Interviewer: The target is a bacterial DUF5666 domain-containing protein.

Target sequence: MTRRHVWILLAGAAALAVSGAGRAHHSFQATYDEEAEPIEIEGVVKELVWRNPHSFLRVDVTEADGSVETWVLEWASINQLSEAQLTRTTLLPGQQIVASGLPPRDSGYNRLLLREVTRPSDGWAWRGRVR

Starting nanobody, numbered sequentially: QVQLQESGGGLVQPGGSLRLSCAASGRTFNIYYMSWFRQAPGKEREFVATAFWDGDSLFYADSVQGRFTVSRDNAKNTVYLQMNSLKPEDTAVYYCAIDLFEEGSLGYDYWGQGTQVTVSS

Folding the sequences together gives this model.
Amino acid sequence: MTRRHVWILLAGAAALAVSGAGRAHHSFQATYDEEAEPIEIEGVVKELVWRNPHSFLRVDVTEADGSVETWVLEWASINQLSEAQLTRTTLLPGQQIVASGLPPRDSGYNRLLLREVTRPSDGWAWRGRVR
Amino acid sequence: QVQLQESGGGLVQPGGSLRLSCAASGRTFNIYYMSWFRQAPGKEREFVATAFWDGDSLFYADSVQGRFTVSRDNAKNTVYLQMNSLKPEDTAVYYCAIDLFEEGSLGYDYWGQGTQVTVSS
């Protein structure tokens, strides 16, 4: 049980007080569970959708029985990703990745708000907060 | 099911202004993003601007920053694009798009038919 009212108010006050890091902060709380532990998935890149205001990463997750479920990972804007040295070709179809992110409030969706992604083959990684 | 209808396009001289509107109807509760895109002849559709769900968080393509203003009226489910200091390069069909955060969505499953903006002397 989490009474996060004081924490939310402190985070809001911190956002107001921290103008230098004061990117327009918009809450994903109505869509994703920002209080939940991040969920980790492992799969194969299907498509990197390089788009504003947010990019998306589609990942095929193979179950033990061989069936494939496609997950949609909400990622950052082109500008934010470019500042982190990503390009539209950083993650290509067929590459294996491990990703983690916040689950949607509707648990019936295979969707995450991305927090981390790694490519084990060469050790490339990204970690951050979508704004 | 959502229907989007753009309006406000037209012919304007360089330096002029236009205001576009896009009204969403149907299942419009909890619209996540309302965005504007444009497509010039022979070019791919490109992003222009987004109003996030709170109506106060706004995002612009670099090419329109400082000249265009996006806004959103959640009571009317309508997004607006105020286009000032128009240039011939802004000539395009302008589309609105919305994200309802649906399963399998890539963020913009609903699009309008578009409205033509032509900037020429």

Designer: All structures and outcomes here are computed predictions, not experimental measurements.

Interviewer: What happens with leucine in place of Phe52, in the binder's CDR2?

Designer: It is predicted to impair binding. Phenylalanine rests against the target's His26 and Pro53, while the leucine design has no reliable placement. A branched side chain may fit those rings less well than a flat one.

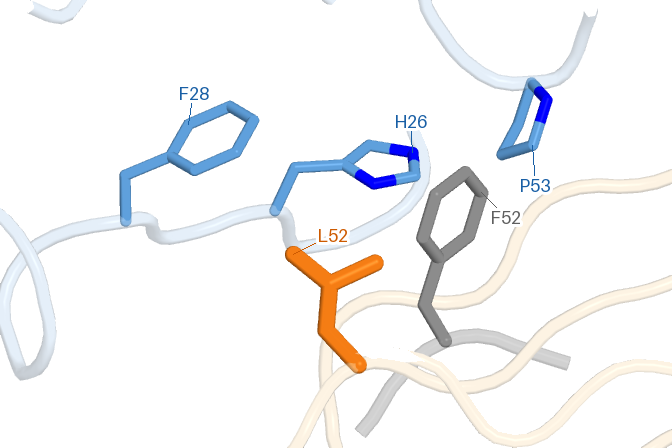
Leucine in place of Phe52 (old side chain gray, new orange), with target His26, Phe28 and Pro53 in blue. In every panel, a dashed line is a polar contact in that particular model; the text follows the consensus of the predictions, so the two can differ.

Interviewer: And methionine in place of Phe101, in CDR3?

Designer: That comes out behind in the prediction. The original ring nestles among target Thr31, Tyr32, Pro104, Tyr109 and Arg111. Flexible methionine yields no dependable pose, perhaps because it cannot supply that broad surface.

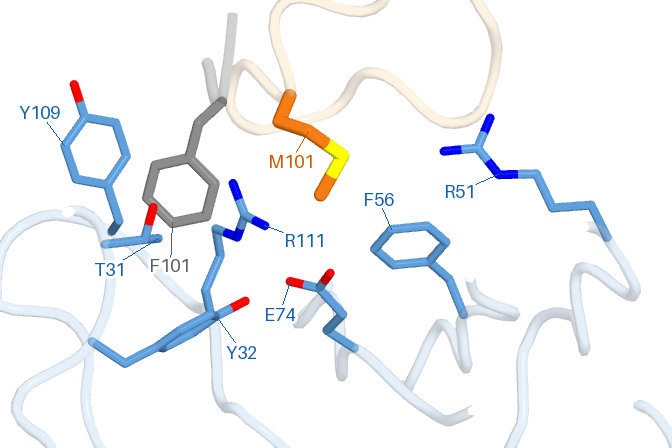
Methionine in place of Phe101, with target Thr31, Tyr32, Tyr109 and Arg111.

Interviewer: What about asparagine in place of Phe52?

Designer: It is expected to reduce affinity. The binding arrangement becomes uncertain, and a small polar amide is probably a poor substitute for the ring against target His26 and Pro53.

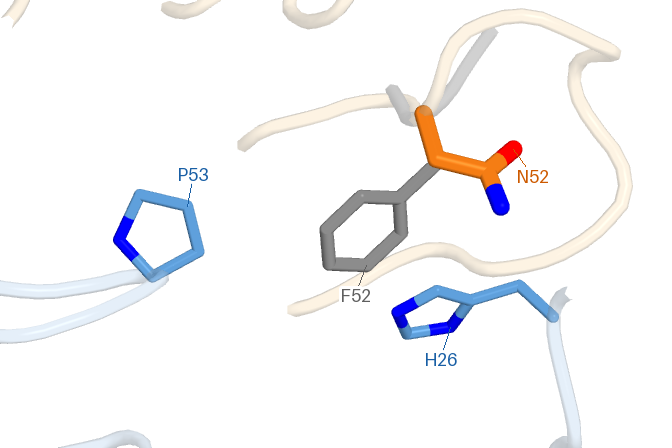
Asparagine in place of Phe52, overlaid on the reference pose, with target His26 and Pro53.

Interviewer: Isoleucine in place of Phe101?

Designer: This design is predicted to bind more weakly. Like methionine, isoleucine gives no trustworthy pose, suggesting that the target patch around Pro104 and Tyr109 needs aromatic shape as well as hydrophobicity.

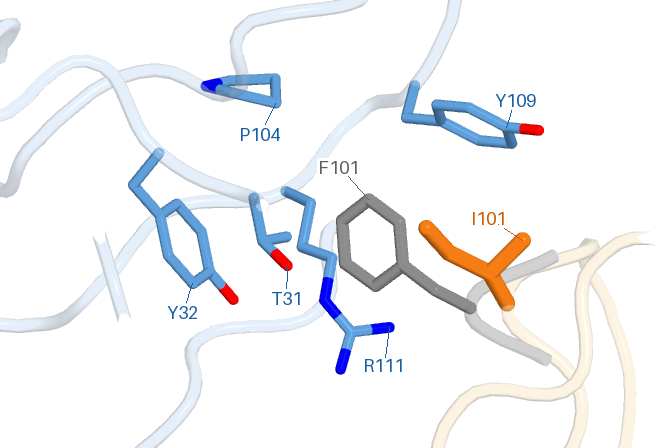
Isoleucine in place of Phe101, with target Tyr32, Pro104 and Tyr109.

Interviewer: How does proline in place of the binder's Tyr32 fare?

Designer: It comes out behind in the prediction. This CDR1 tyrosine lies against target Phe28 and Thr31. Proline removes the aromatic ring and could distort the loop, though its own contacts are unresolved.

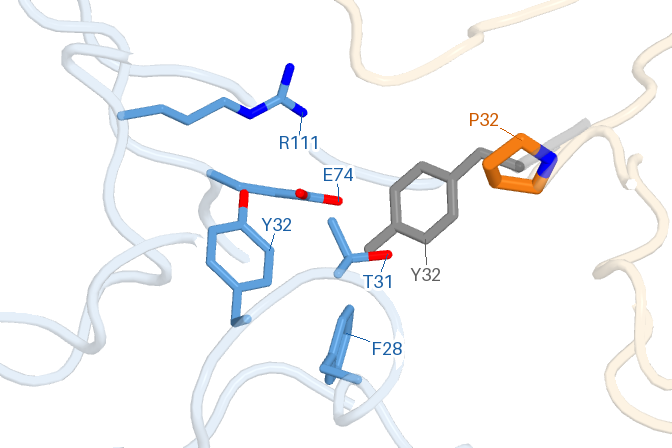
Proline in place of binder Tyr32, overlaid on the reference pose, with target Phe28 and Thr31.

Interviewer: And aspartate in place of Trp53, in CDR2?

Designer: That is expected to enhance affinity, and the design becomes the reference. Tryptophan leaned on target His26, Ser27 and Phe28, whereas aspartate hydrogen-bonds to Thr31. Elsewhere, binder Tyr33 meets target Phe56, binder Asp62 hydrogen-bonds to target Asn79, and binder Asp99 forms a salt bridge with target Arg51. Binder Tyr108 leaves target Pro53. Shedding bulk may let the nanobody settle differently.

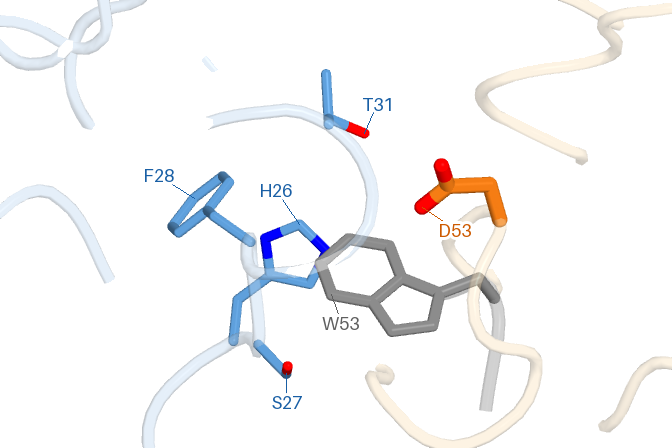
Aspartate in place of Trp53, with target His26, Ser27, Phe28 and Thr31.

Interviewer: On that reference, what does lysine in place of Phe52 do?

Designer: It is predicted to impair binding severely. The ring now touches target His26, Pro53 and His54, and lysine leaves no credible pose. Burying a charge there is probably costly.

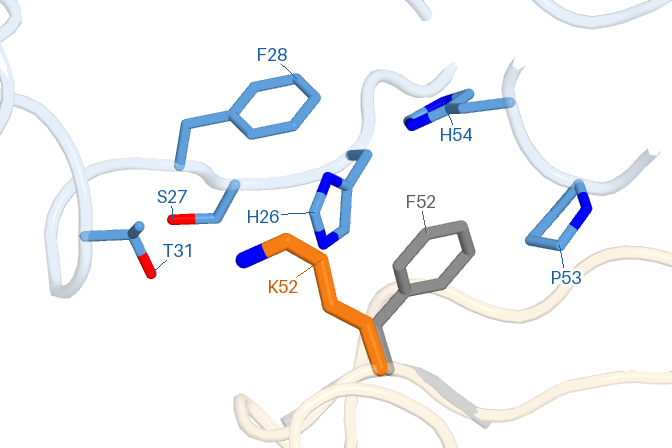
Lysine in place of Phe52, overlaid on the reference pose, with target His26, Pro53 and His54.

Interviewer: Tryptophan in place of Leu106, in CDR3?

Designer: Predicted affinity is about unchanged, so leucine stays. It contacts target Phe56 and Arg58 and makes a backbone hydrogen bond to Arg51. Tryptophan trades these for packing against target Val72, which may compensate.

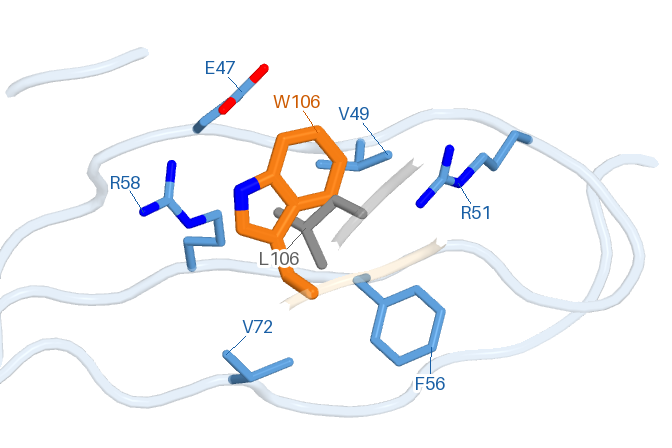
Tryptophan in place of Leu106, with target Arg51, Phe56, Arg58 and Val72.

Interviewer: What about phenylalanine in place of Thr50, in CDR2?

Designer: It comes out far behind in the prediction. Threonine already touches target Pro53, so a large ring may overcrowd the spot. No convincing complex emerges.

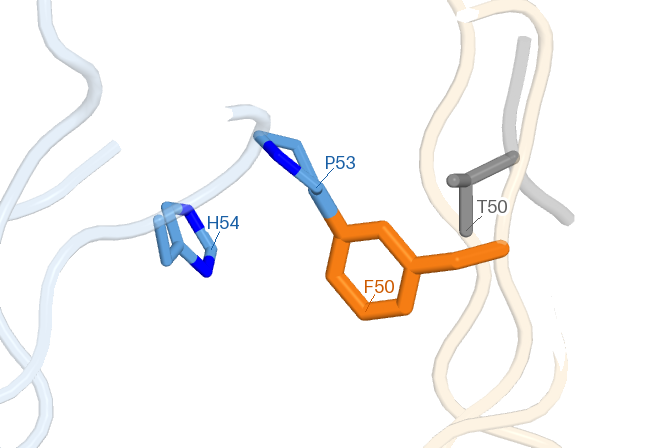
Phenylalanine in place of Thr50, with target Pro53 and His54.

Interviewer: And phenylalanine in place of Asp99, in CDR3?

Designer: This design is predicted to bind much more tightly and becomes the reference, keeping Asp53. The salt bridge to target Arg51 gives way to packing against target Phe56, which binder Tyr33 no longer touches. Binder Asp54 gains a hydrogen bond to the backbone of target Ser27, binder Phe101 meets target Tyr32, and binder Glu102 makes a backbone hydrogen bond to target Arg111. Pairing rings may be worth more here than pairing charges, which must shed water to meet.

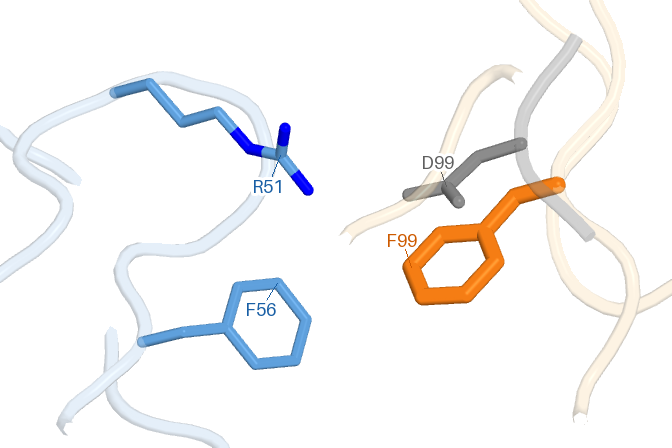
Phenylalanine in place of Asp99, with target Arg51 and Phe56.

Interviewer: What of lysine in place of binder Tyr32, together with proline in place of Phe99?

Designer: The pair is expected to reduce affinity sharply. Tyrosine touched target Thr31 and Glu74, hydrogen-bonding to the latter, while phenylalanine met target Phe56. Both rings are gone and the pose is uncertain, but neither replacement can be singled out.

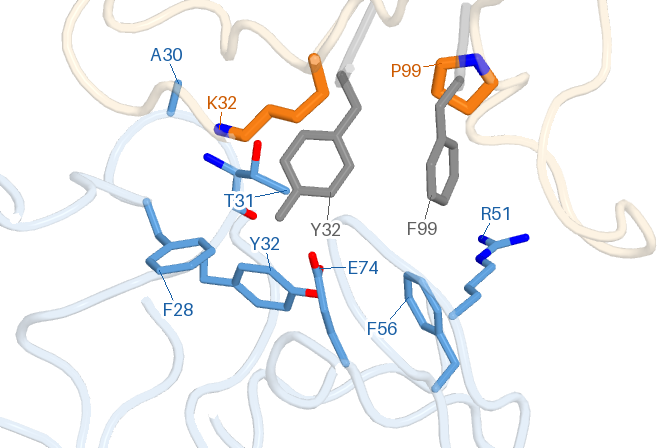
Lysine in place of binder Tyr32 and proline in place of Phe99, overlaid on the reference pose, with target Thr31, Phe56 and Glu74.

Interviewer: Aspartate in place of Tyr108, in CDR3?

Designer: That is predicted to impair binding greatly. Tyrosine lay against target Arg51 and Pro53, while aspartate only grazes Arg51 despite their opposite charges. Binder Tyr33 also loses its hydrogen bonds to target His54 and Glu74, so the Tyr108 ring may help position other contacts.

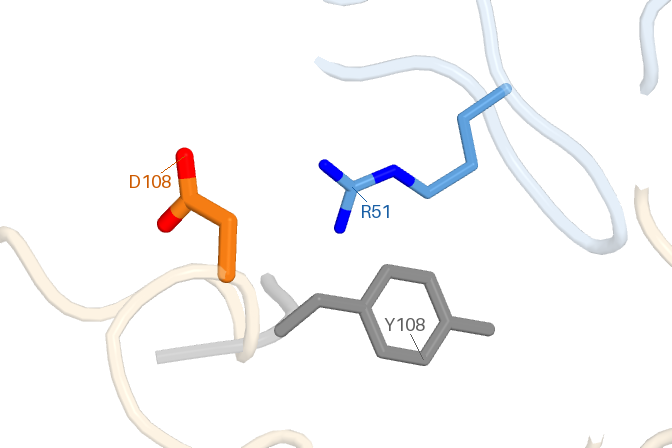
Aspartate in place of Tyr108, with the earlier binder overlaid on the new pose beside target Arg51.

Interviewer: How about leucine in place of Ser57 and threonine in place of Leu58, both in CDR2?

Designer: Together they are predicted to improve binding, and both join the reference. Serine touched target His26, whereas leucine reaches Ser27 and Phe28. Binder Tyr32 and Phe52 also pick up target Phe28, although binder Asp54 loses its hydrogen bond to Ser27. Binder position 58 has no persistent contact before or after. A hydrophobic cluster around Phe28 is a plausible explanation, but neither replacement is assessed alone.

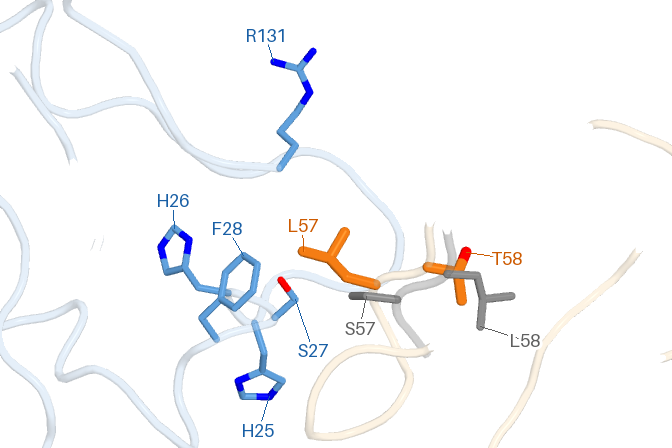
Leucine in place of Ser57 and threonine in place of Leu58, with target His26, Ser27 and Phe28.

Interviewer: And glycine in place of Glu102 with serine in place of Leu106?

Designer: This design is predicted to bind far more weakly. Glu102 made a backbone hydrogen bond to target Arg111; Leu106 made one to target Arg51 and covered Phe56, Arg58 and Val72. No reliable pose remains. Glycine may loosen CDR3 and serine offers little nonpolar surface, but their effects cannot be separated.

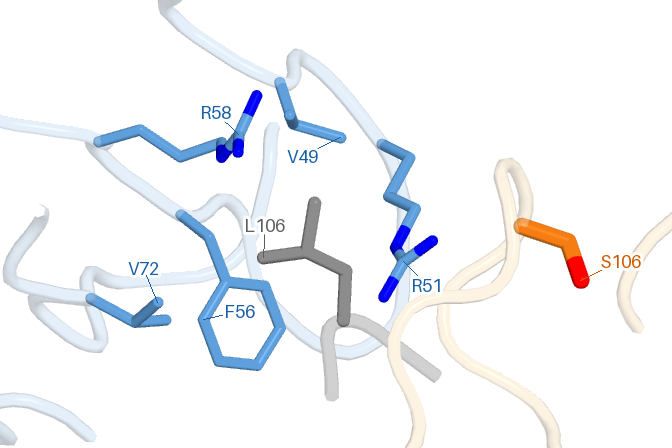
Serine in place of Leu106, overlaid on the reference pose, with target Arg51, Phe56, Arg58 and Val72.

Interviewer: Asparagine in place of Gly107, in CDR3?

Designer: It comes out far behind in the prediction. Glycine only brushes target Arg51 and the new placement is uncertain, so contacts explain little. The loop may need a bend that glycine adopts easily.

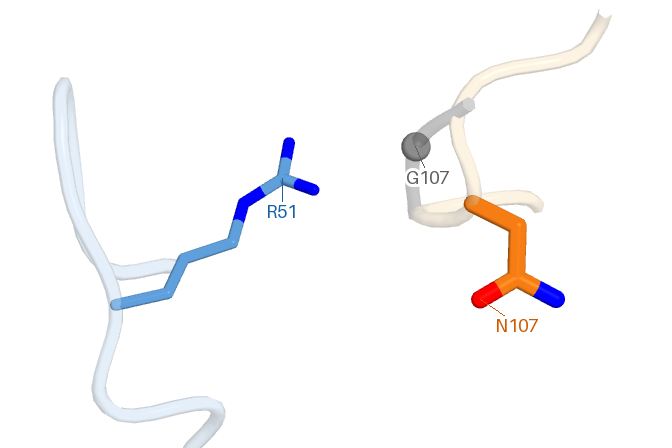
Asparagine in place of Gly107, with target Arg51.

Interviewer: In CDR1, what about proline in place of Asn30 and valine in place of Tyr33?

Designer: They are expected to reduce affinity greatly. Asn30 hardly reaches target Tyr109, but Tyr33 sits against target Pro53 and hydrogen-bonds to His54 and Glu74. Valine's side chain cannot make those bonds, and proline may also disturb the loop. The new pose is unresolved, as is each replacement's share.

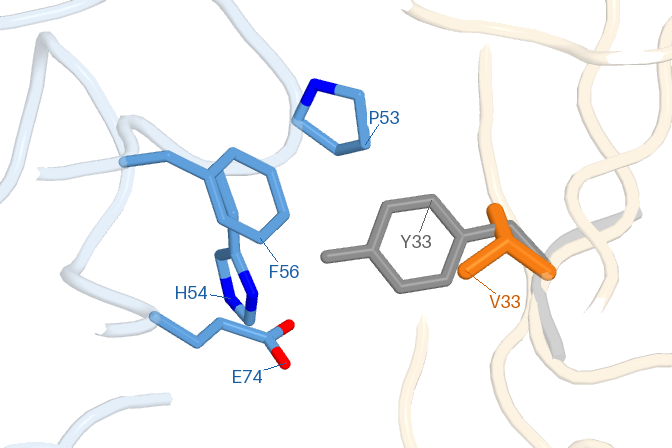
Valine in place of Tyr33, overlaid on the reference pose, with target Pro53, His54 and Glu74.

Interviewer: And asparagine in place of Asp56, in CDR2?

Designer: It is predicted to impair binding severely. The aspartate has no lasting target contact, yet the neutral amide leaves no dependable pose. The contacts do not explain this.

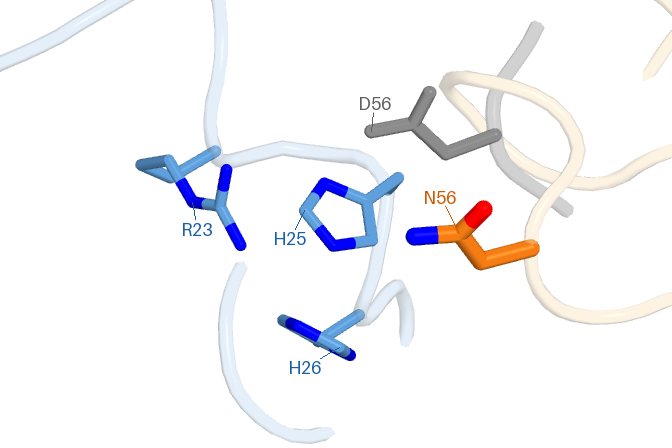
Asparagine in place of Asp56, with target Arg23, His25 and His26.

Interviewer: Which design stands best overall?

Designer: The one carrying Asp53, Leu57, Thr58 and Phe99. It comes out far ahead of the start in the prediction, with moderate confidence in its modelled interface.

Its sequence: QVQLQESGGGLVQPGGSLRLSCAASGRTFNIYYMSWFRQAPGKEREFVATAFDDGDLTFYADSVQGRFTVSRDNAKNTVYLQMNSLKPEDTAVYYCAIFLFEEGSLGYDYWGQGTQVTVSS

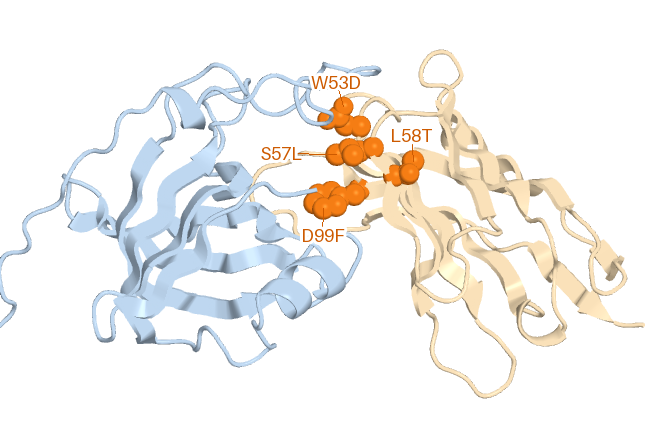
The whole final complex, target pale blue and binder pale orange, with side chains that differ from the start as orange spheres.

Interviewer: What does this target want from a binder?

Designer: The predictions favor a largely aromatic surface. Binder Tyr33, Phe47, Phe52, Phe59 and Tyr108 surround target Pro53, alongside compact Thr50. Binder Phe101 fills the patch by target Tyr109, and binder Tyr32 and Tyr33 hydrogen-bond to target Glu74. Target Phe56 suits binder Phe99 and Leu106, with tryptophan tolerated at 106. Near target Phe28 and Thr31, the favored binder residues are small, polar Asp53 and hydrophobic Leu57, the latter introduced with Thr58.

The predictions argue against giving up the binder's rings at 32, 52, 101 or 108, or adding bulk at 50. They also favor keeping Asp56 and Gly107, where asparagine is costly even though the original residues make little or no contact.